Substitutions in a nanobody against an Azospirillum cupredoxin-like protein

The target is the EfeO-type cupredoxin-like domain-containing protein from Azospirillum.

Target sequence: MSAAASPTLAGDDPSFIIEFNDGTMSPQRLEVPADTRFELRLVNKGRTPAEFESLPLRKEKVLAPESESFMVIKGLDPGEYPFFDDFHPEAPPAVLVAK

Starting nanobody, numbered sequentially and not by an antibody scheme: QVQLQESGGGLVAAGGSLRLSCAASGNIDLIRALGWYRQAPGKERELVASIIDDDLISYADSVKGRFTISRDNAKNTVYLAMASLKPEDTAVYYCAAILPRYYRGRRVPNAGYIYWGQGTQVTVSS

Folding the sequences together gives this model.
Amino acid sequence: MSAAASPTLAGDDPSFIIEFNDGTMSPQRLEVPADTRFELRLVNKGRTPAEFESLPLRKEKVLAPESESFMVIKGLDPGEYPFFDDFHPEAPPAVLVAK
Amino acid sequence: QVQLQESGGGLVAAGGSLRLSCAASGNIDLIRALGWYRQAPGKERELVASIIDDDLISYADSVKGRFTISRDNAKNTVYLAMASLKPEDTAVYYCAAILPRYYRGRRVPNAGYIYWGQGTQVTVSS
């Protein structure tokens, strides 16, 4: 499901998808399990670069146009973890919500 | 402000090669991504190749294995080496430069803005 952010299983870890498209990020609010290792799949459908960047997670990943990547997130304390796309300043930031 | 000037286009027979150049000037220290796009008559502009942070390179599927993007930071120039050219590669080729929201801990003015060159025509005869 390339268009929707939903959990999928990838190997042993739960997996969640974030899509970037030339200044949009979907979903704007992504719920993930707290205290649990999981995979984030990052999909750039746009014709310009994108970047997942989160200061509280201390994570960033640059995405070439029309590309995919992933990262593994080790267990998060419950809370909200904002992220933004450094290549598209007009895009509203999105948030990971660990519960 | 960034200014981009393409060169190296022309007429070439199918199977031939060309190298496009894009010279960048102005506030070039703020450029994080450079790319080549092309537009054939009656079609939308499409991505051909990009280079981000001087190391993350991507190509459109239609050109993989035939085209190579590279950058010479000393000359502030990005190149597109084109080999095994086909008639469907006929288009105006545009250089693009993209500035991020933040670069080296600083907010970049007009971040996310794409600067375009004027284009250079590539025509591949069958």
């Amino acid at each position: 499901m390339s268009a929707a952010a939903s959990p999928t299983l990838a190997g042993d870890d739960p997996s969640f998808i974030i899509e970037f498209n030339d200044g949009t990020m979907s979903p704007q609010r992504l719920e993930v399990p707290a205290d649990t290792r999981f995979e984030l799949r990052l999909v750039n459908k746009g014709r310009t670069p994108a970047e997942f960047e989160s200061l509280p997670l201390r994570k960033e990943k640059v995405l070439a146009p029309e590309s995919e990547s992933f990262m593994v997130i080790k267990g998060l304390d419950p809370g909200e973890y904002p992220f933004f796309d450094d290549f598209h300043p007009e895009a509203p930031p999105a948030v990971l919500v660990a519960k | 402000q960034v200014q981009l000037q393409e060169s190296g286009g022309g007429l070439v027979a199918a199977g031939g090669s060309l190298r496009l150049s894009c010279a960048a000037s102005g506030n070039i220290d703020l450029i994080r991504a450079l790319g080549w796009y092309r537009q054939a008559p009656g079609k939308e502009r499409e991505l051909v190749a990009s280079i981000i942070d001087d190391d993350l390179i991507s190509y459109a599927d239609s050109v993989k294995g035939r085209f190579t993007i590279s950058r010479d930071n000393a000359k502030n120039t990005v190149y597109l080496a084109m080999a095994s050219l086909k008639p469907e590669d006929t288009a105006v080729y545009y250089c693009a430069a993209i500035l991020p929201r933040y670069y080296r801990g600083r907010r970049v003015p007009n971040a996310g803005y794409i600067y375009w060159g004027q284009g250079t025509q590539v025509t591949v005869s069958s």

Every structure and effect on binding here is a computed prediction, presumably a reasonable guess but not a measurement.

1. The binder is modified through S50H, and its predicted affinity for the target falls sharply. Ser50, in the binder's CDR2, rests against target Pro65, and with histidine there the nanobody can no longer be placed reliably. The likely reason is that the ring needs more room than this spot offers. The starting design is kept.

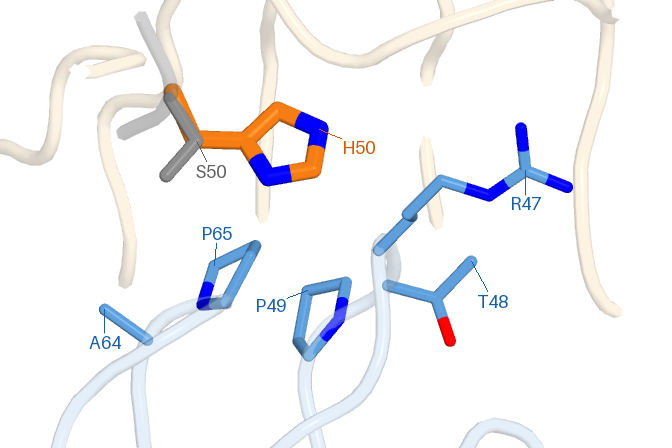
S50H near target Pro49, Ala64 and Pro65, with the old side chain in gray, the new one in orange and target residues in blue. In every panel, a dashed line is a polar contact in that particular model; the discussion ignores those that don't recur across predictions.

2. Predicted affinity for R32W: a decline from the best design so far. Arg32 in CDR1 forms salt bridges with target Glu51 and Asp86 and lies against target Phe87, whereas the tryptophan design has no dependable binding pose. The substitution removes a charge, but it also replaces a flexible chain with a broad, rigid ring, which may be hard to fit here. Arg32 stays.

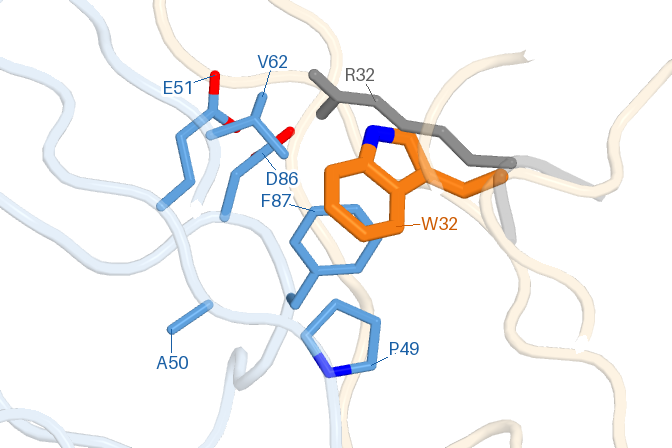
R32W laid onto the earlier design's pose, with target Glu51, Val62, Asp86 and Phe87.

3. As I read the prediction, R101V is a loss for binding. Arg101 in CDR3 makes a backbone-to-backbone hydrogen bond with target Asp86 and leans on target Pro89. With valine, the arrangement of the complex becomes uncertain. Valine branches close to the main chain and may disfavor the loop shape that this hydrogen bond needs. The substitution is dropped.

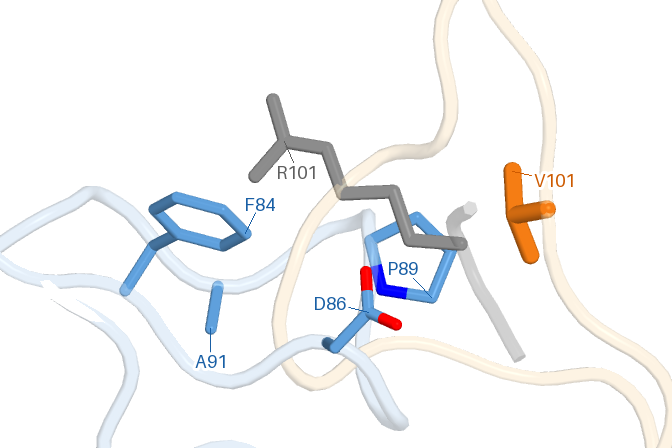
R101V superimposed on the earlier design's pose, beside target Phe84, Asp86 and Pro89.

4. Y102M has essentially no effect on predicted binding. Tyr102 in CDR3 hydrogen-bonds to target Asp86 through its backbone, while methionine only grazes that residue. Neither the ring nor this particular bond seems essential in the current design. With nothing gained, Tyr102 is retained.

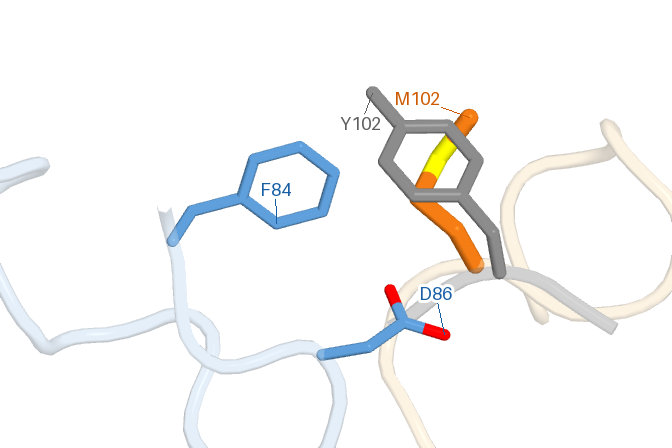
Y102M beside target Phe84 and Asp86.

5. With S58W in the binder, its computed affinity for the target falls. Ser58 in CDR2 sits at the fringe of the interface, just brushing target Ala64 and Pro65. A tryptophan could in principle cover these nonpolar residues, but no convincing complex emerges, so I suspect that its bulk gets in the way. The starting design remains the best so far.

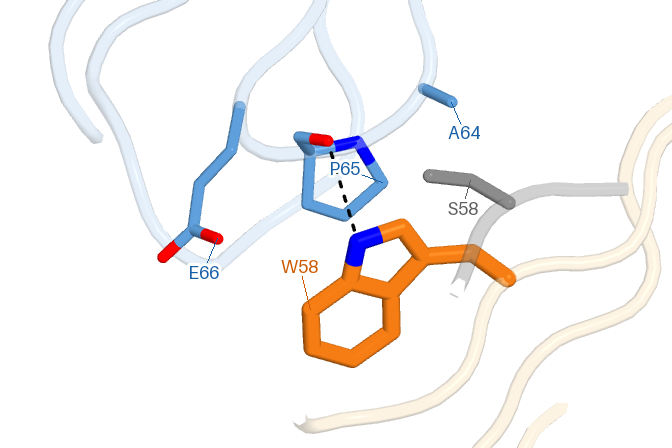
S58W with target Ala64, Pro65 and Glu66.

6. Predicted affinity for R32I: no real departure from the best design so far. Isoleucine keeps the CDR1 contact with target Phe87 but gives up the salt bridges to target Glu51 and Asp86. Elsewhere, binder Ala33 now meets target Phe87, binder Leu47 meets target Glu66, and binder Ser58 hydrogen-bonds to the backbone of target Pro65. These gains may offset the lost charge pairing, and they suggest that tryptophan's trouble here is more than a missing charge. The substitution is not carried forward.

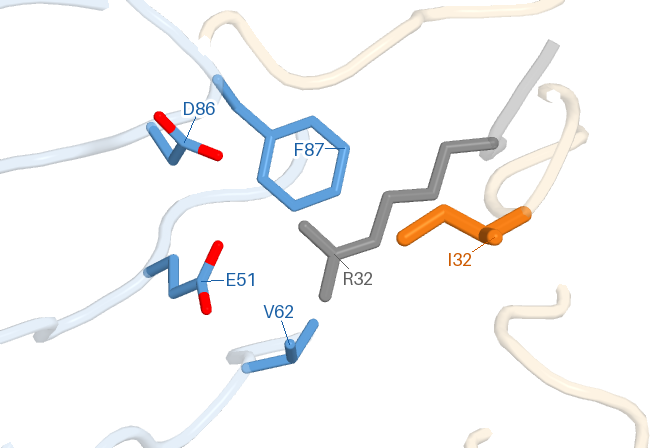
R32I among target Glu51, Val62, Asp86 and Phe87.

7. The way I see it, R101G is a predicted gain for binding. Glycine preserves the backbone-to-backbone hydrogen bond with target Asp86 and adds another from its own backbone to that residue. Binder Arg107 takes over the contact with target Pro89, while binder Pro100 no longer rests on target Asp86. Glycine's freedom plausibly lets CDR3 present its main chain more favorably, which would also fit the decline with the more restrictive valine. This becomes the best design so far.

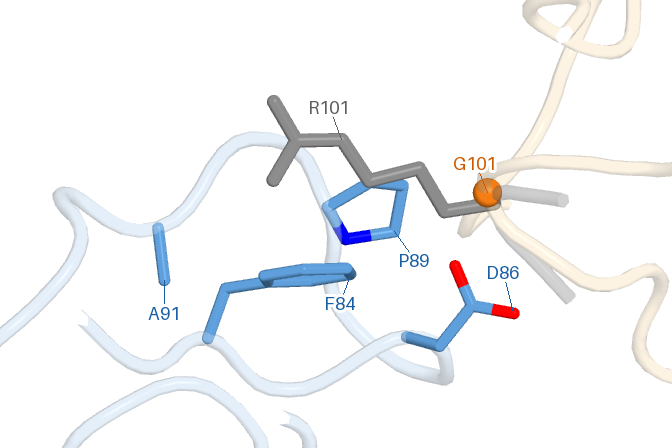
R101G near target Phe84, Asp86 and Pro89.

8. G112Y greatly weakens predicted binding. Gly112 in CDR3 makes only glancing contact with target Phe87 and Pro89, and tyrosine leaves the nanobody without a well-defined position on the target. There may be no space for a ring, or the loop may depend on a backbone shape that glycine adopts easily. The design with R101G alone is kept.

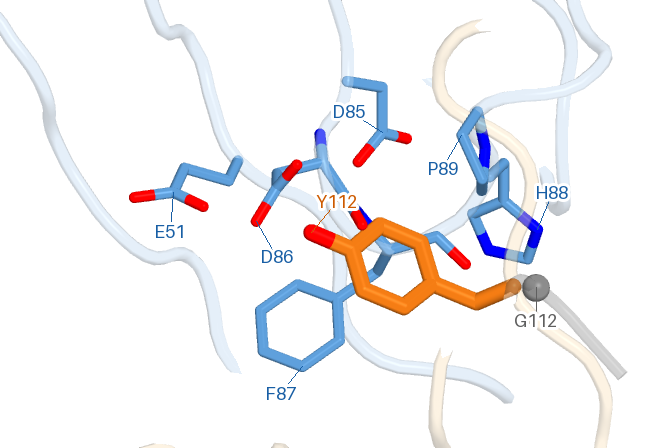
G112Y laid onto the earlier design's pose, with target Asp86, Phe87, His88 and Pro89.

9. The binder is modified through A33Y, and its predicted affinity for the target rises. Ala33 in CDR1 hardly reaches target Pro49 and Phe87, but tyrosine settles against target Pro49 and Pro65. Aromatic rings pair well with proline rings, and this one probably fills space that alanine leaves empty. Binder Ser50 loses its close contact with target Pro65 in the process. A33Y is carried forward alongside R101G.

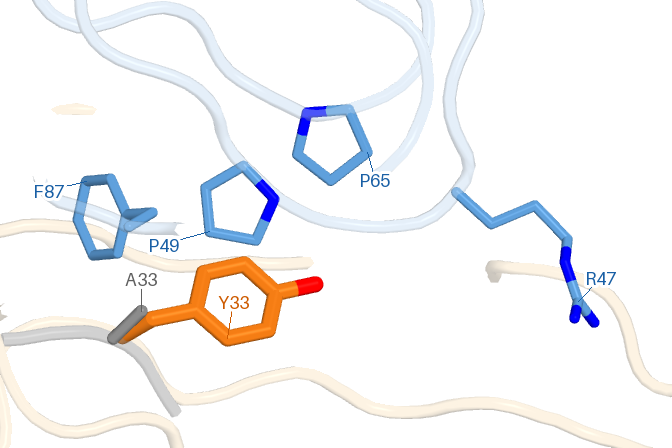
A33Y with target Pro49, Pro65 and Phe87.

10. Predicted affinity for S50V: a steep decline from the best design so far. Binder Ser50 now only skims target Ala64 and Pro65, and valine restores close contact with the proline. That looks favorable, so the contacts alone do not explain the result. Perhaps a branched side chain crowds its surroundings, which include the binder's new Tyr33 on the same proline. Ser50 stays.

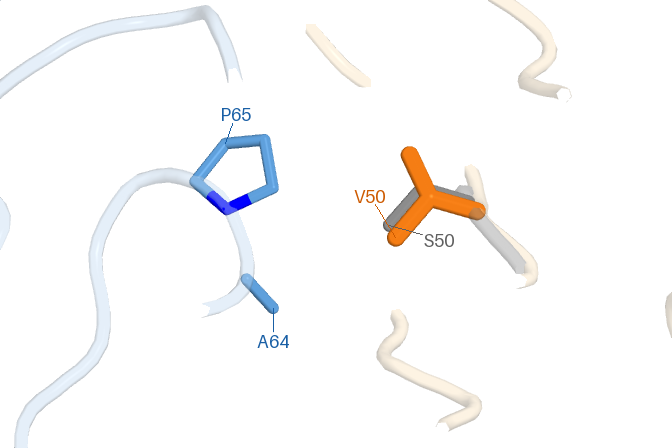
S50V beside target Ala64 and Pro65.

11. By my reading, S50D is a large loss for modelled binding. Aspartate makes only faint contact with target Pro65, much as serine does, and no longer brushes target Ala64. These nonpolar side chains offer no partner for a carboxylate, so the cost may come from shielding a charge from water as well as from the added size. The substitution is discarded.

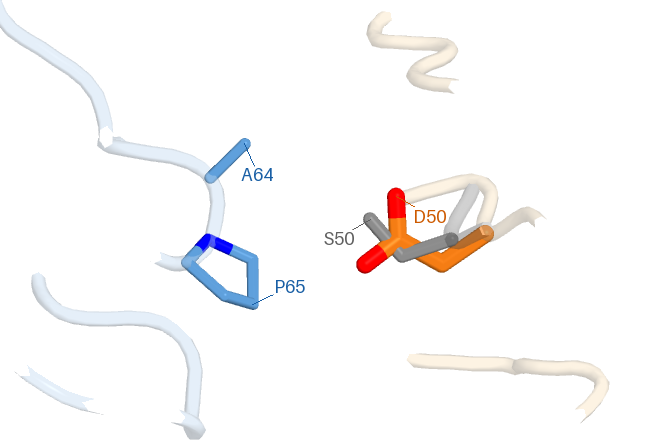
S50D near target Ala64 and Pro65.

12. Y33E is predicted to weaken binding severely. The binder's Tyr33 lies against target Pro49 and Pro65, and with glutamate in its place there is no trustworthy pose. A flexible, charged side chain is presumably a poor replacement for a flat ring against these nonpolar residues. Tyr33 is retained.

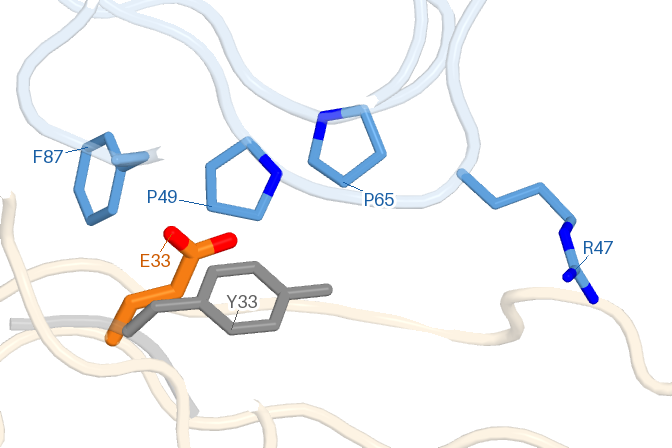
Y33E superimposed on the earlier design's pose, with target Arg47, Pro49, Pro65 and Phe87.

13. With Y102H in the binder, its expected affinity for the target holds steady. Histidine keeps the backbone hydrogen bond to target Asp86 and adds one from its side chain. Meanwhile, binder Arg32 loses its salt bridge to that aspartate, and binder Arg107 comes away from target Pro89. The new bond appears to be traded against existing interactions, and the best design so far keeps Tyr102.

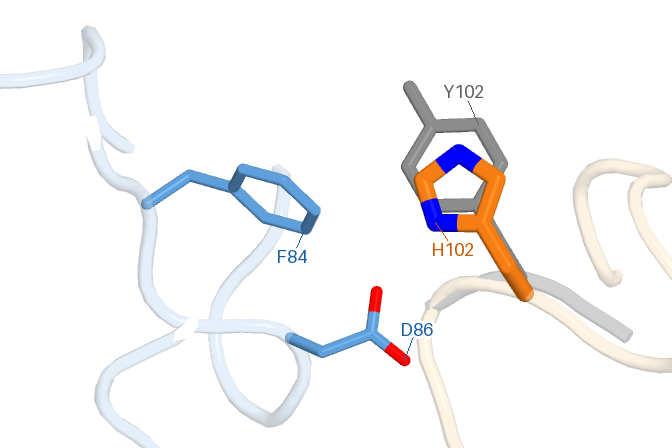
Y102H with target Phe84 and Asp86.

14. Predicted affinity for S50M: a large drop from the best design so far. Methionine presses against target Ala64 and Pro65, which serine scarcely reaches. However, binder Ile52 loses its contact with target Ala64, and binder Leu56 loses its contact with target Val62. The longer side chain seems to displace its CDR2 neighbors from the target. Together with histidine, valine and aspartate, it suggests that position 50 needs to stay small, and serine is kept.

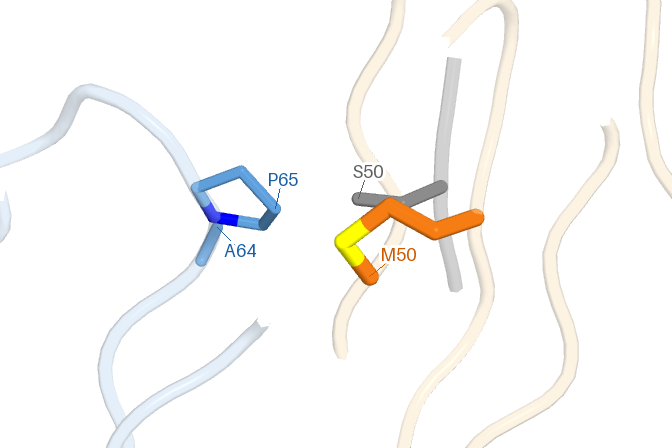
S50M alongside target Ala64 and Pro65.

15. As I see the prediction, R32Y is a major loss for binding. Binder Arg32 pairs with target Glu51 and Asp86 and touches target Phe87, while the tyrosine design cannot be placed with any certainty. Tyrosine and tryptophan both lose ground where isoleucine does not, which points to aromatic bulk as the problem. That comparison is imperfect, since the other substitutions are made in the starting design. Arg32 remains.

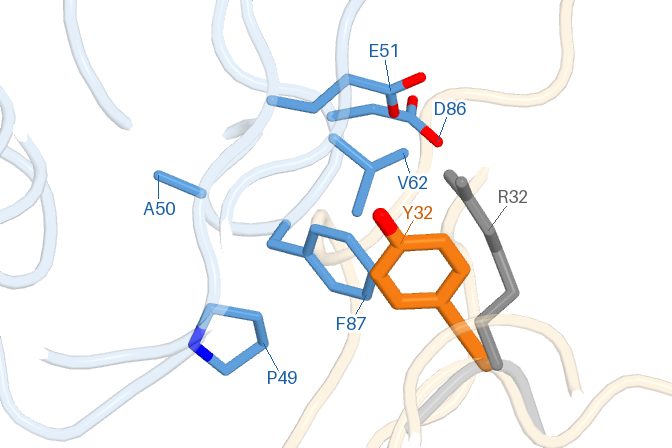
R32Y laid onto the earlier design's pose, near target Glu51, Val62, Asp86 and Phe87.

16. R107F weakens computed binding. Arg107 in CDR3 lies against target Pro89, but phenylalanine finds no lasting contact with the target. Arginine's long, flexible chain probably reaches the proline in a way that the ring cannot, so a nearby proline is not enough reason to expect a gain from an aromatic residue. The substitution is dropped.

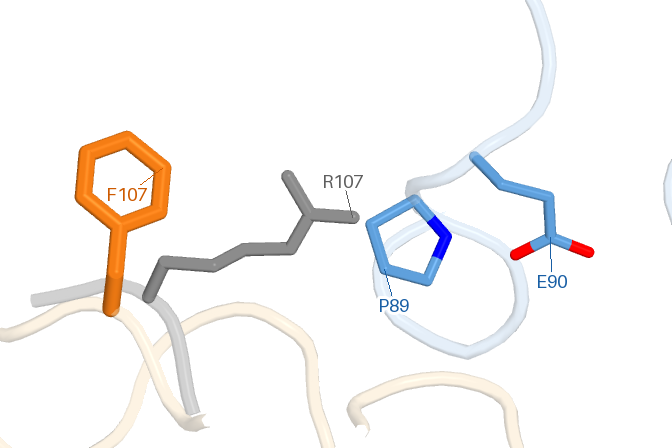
R107F with target Pro89 and Glu90.

17. The binder is modified through I98M, and its predicted affinity for the target rises greatly. Ile98 in CDR3 contacts target Thr48, Pro49 and Phe87. Methionine stays against the threonine and proline but gives up target Phe87, which binder Tyr33 now engages. An unbranched, flexible side chain may follow this surface better while leaving room for the tyrosine to settle. I98M joins A33Y and R101G in the best design so far.

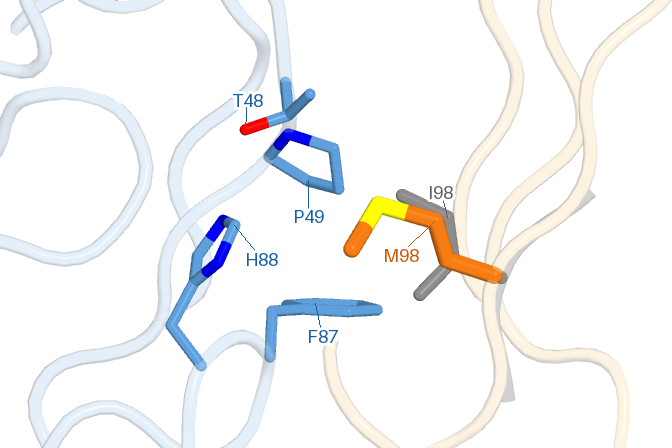
I98M near target Thr48, Pro49 and Phe87.

18. Predicted affinity for Y33I: a sharp decline from the best design so far. Binder Tyr33 now spans target Pro49, Pro65 and Phe87, and replacing it with isoleucine leaves the binding pose unresolved. Since both this nonpolar residue and the charged glutamate fare badly, the reach and flat face of the ring seem to matter beyond simple hydrophobicity. Tyr33 stays.

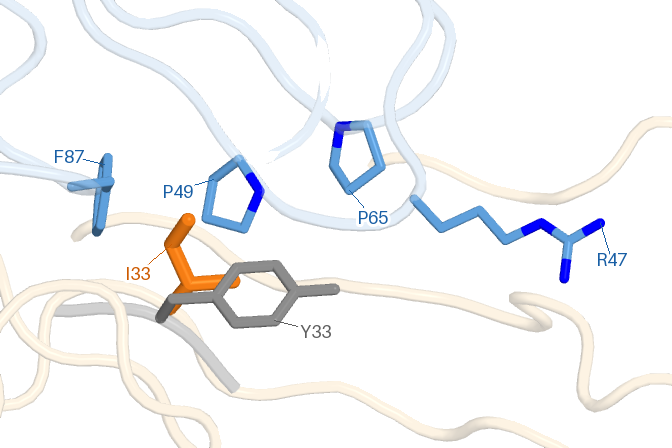
Y33I superimposed on the earlier design's pose, beside target Pro49, Pro65 and Phe87.

19. The way I see it, L99F is a non-event for predicted binding. Leu99 in CDR3 has only marginal contact with target Phe87, and the same holds for phenylalanine. This side chain apparently lies too far from the target for the larger ring to add anything. Leu99 is kept.

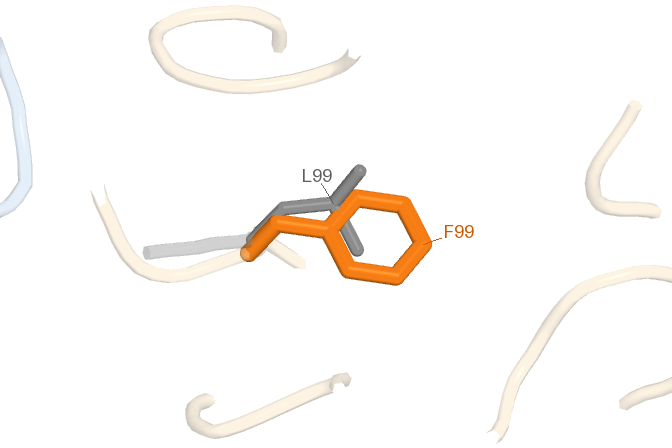
L99F, with no target residue close enough to be drawn.

The best design overall carries A33Y, I98M and R101G. It is predicted to bind far better than the starting nanobody, and its interface is modelled with confidence.

Final sequence: QVQLQESGGGLVAAGGSLRLSCAASGNIDLIRYLGWYRQAPGKERELVASIIDDDLISYADSVKGRFTISRDNAKNTVYLAMASLKPEDTAVYYCAAMLPGYYRGRRVPNAGYIYWGQGTQVTVSS

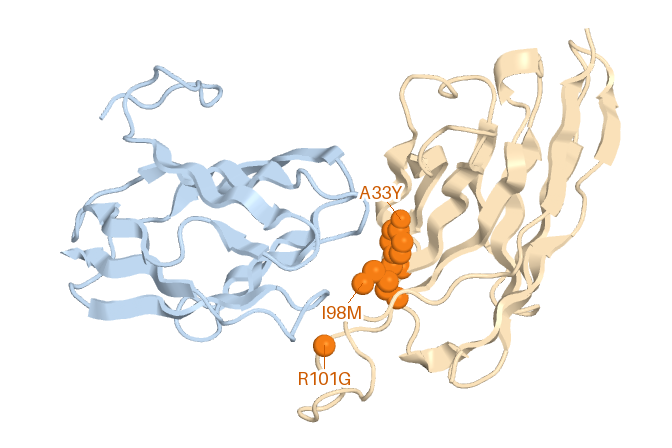
The whole final complex, with the target in pale blue, the binder in pale orange and the side chains that differ from the start as orange spheres.

Against this target, the predictions favor a close fit to the nonpolar surface formed by target Pro49, Pro65 and Phe87. Tyrosine at binder position 33 spans that surface, and a flexible methionine at position 98 suits target Thr48 and Pro49 better than isoleucine does. Binder Ile52 and Leu56 extend the nonpolar contact over target Val62 and Ala64. In the framework, Tyr37, Glu44 and Arg45 make polar contacts with target Arg47, and binder Leu47 rests on target Pro65, although these supporting positions are untested by substitution.

Around target Asp86, the predictions favor hydrogen bonds from the CDR3 backbone, with glycine at binder position 101 and some latitude in the side chain at 102. Arginine is preferred to phenylalanine at binder position 107, where it reaches target Pro89. Arginine at binder position 32 complements target Glu51 and Asp86, though isoleucine does about as well in the starting design.

The predictions disfavor enlarging or charging binder Ser50, placing bulky aromatic rings at binder positions 32, 58 or 112, putting valine at 101, and exchanging the ring at 33 for an acidic or branched aliphatic side chain. A new contact does not by itself mean better predicted binding, so each substitution is best judged together with what its neighbors gain or lose.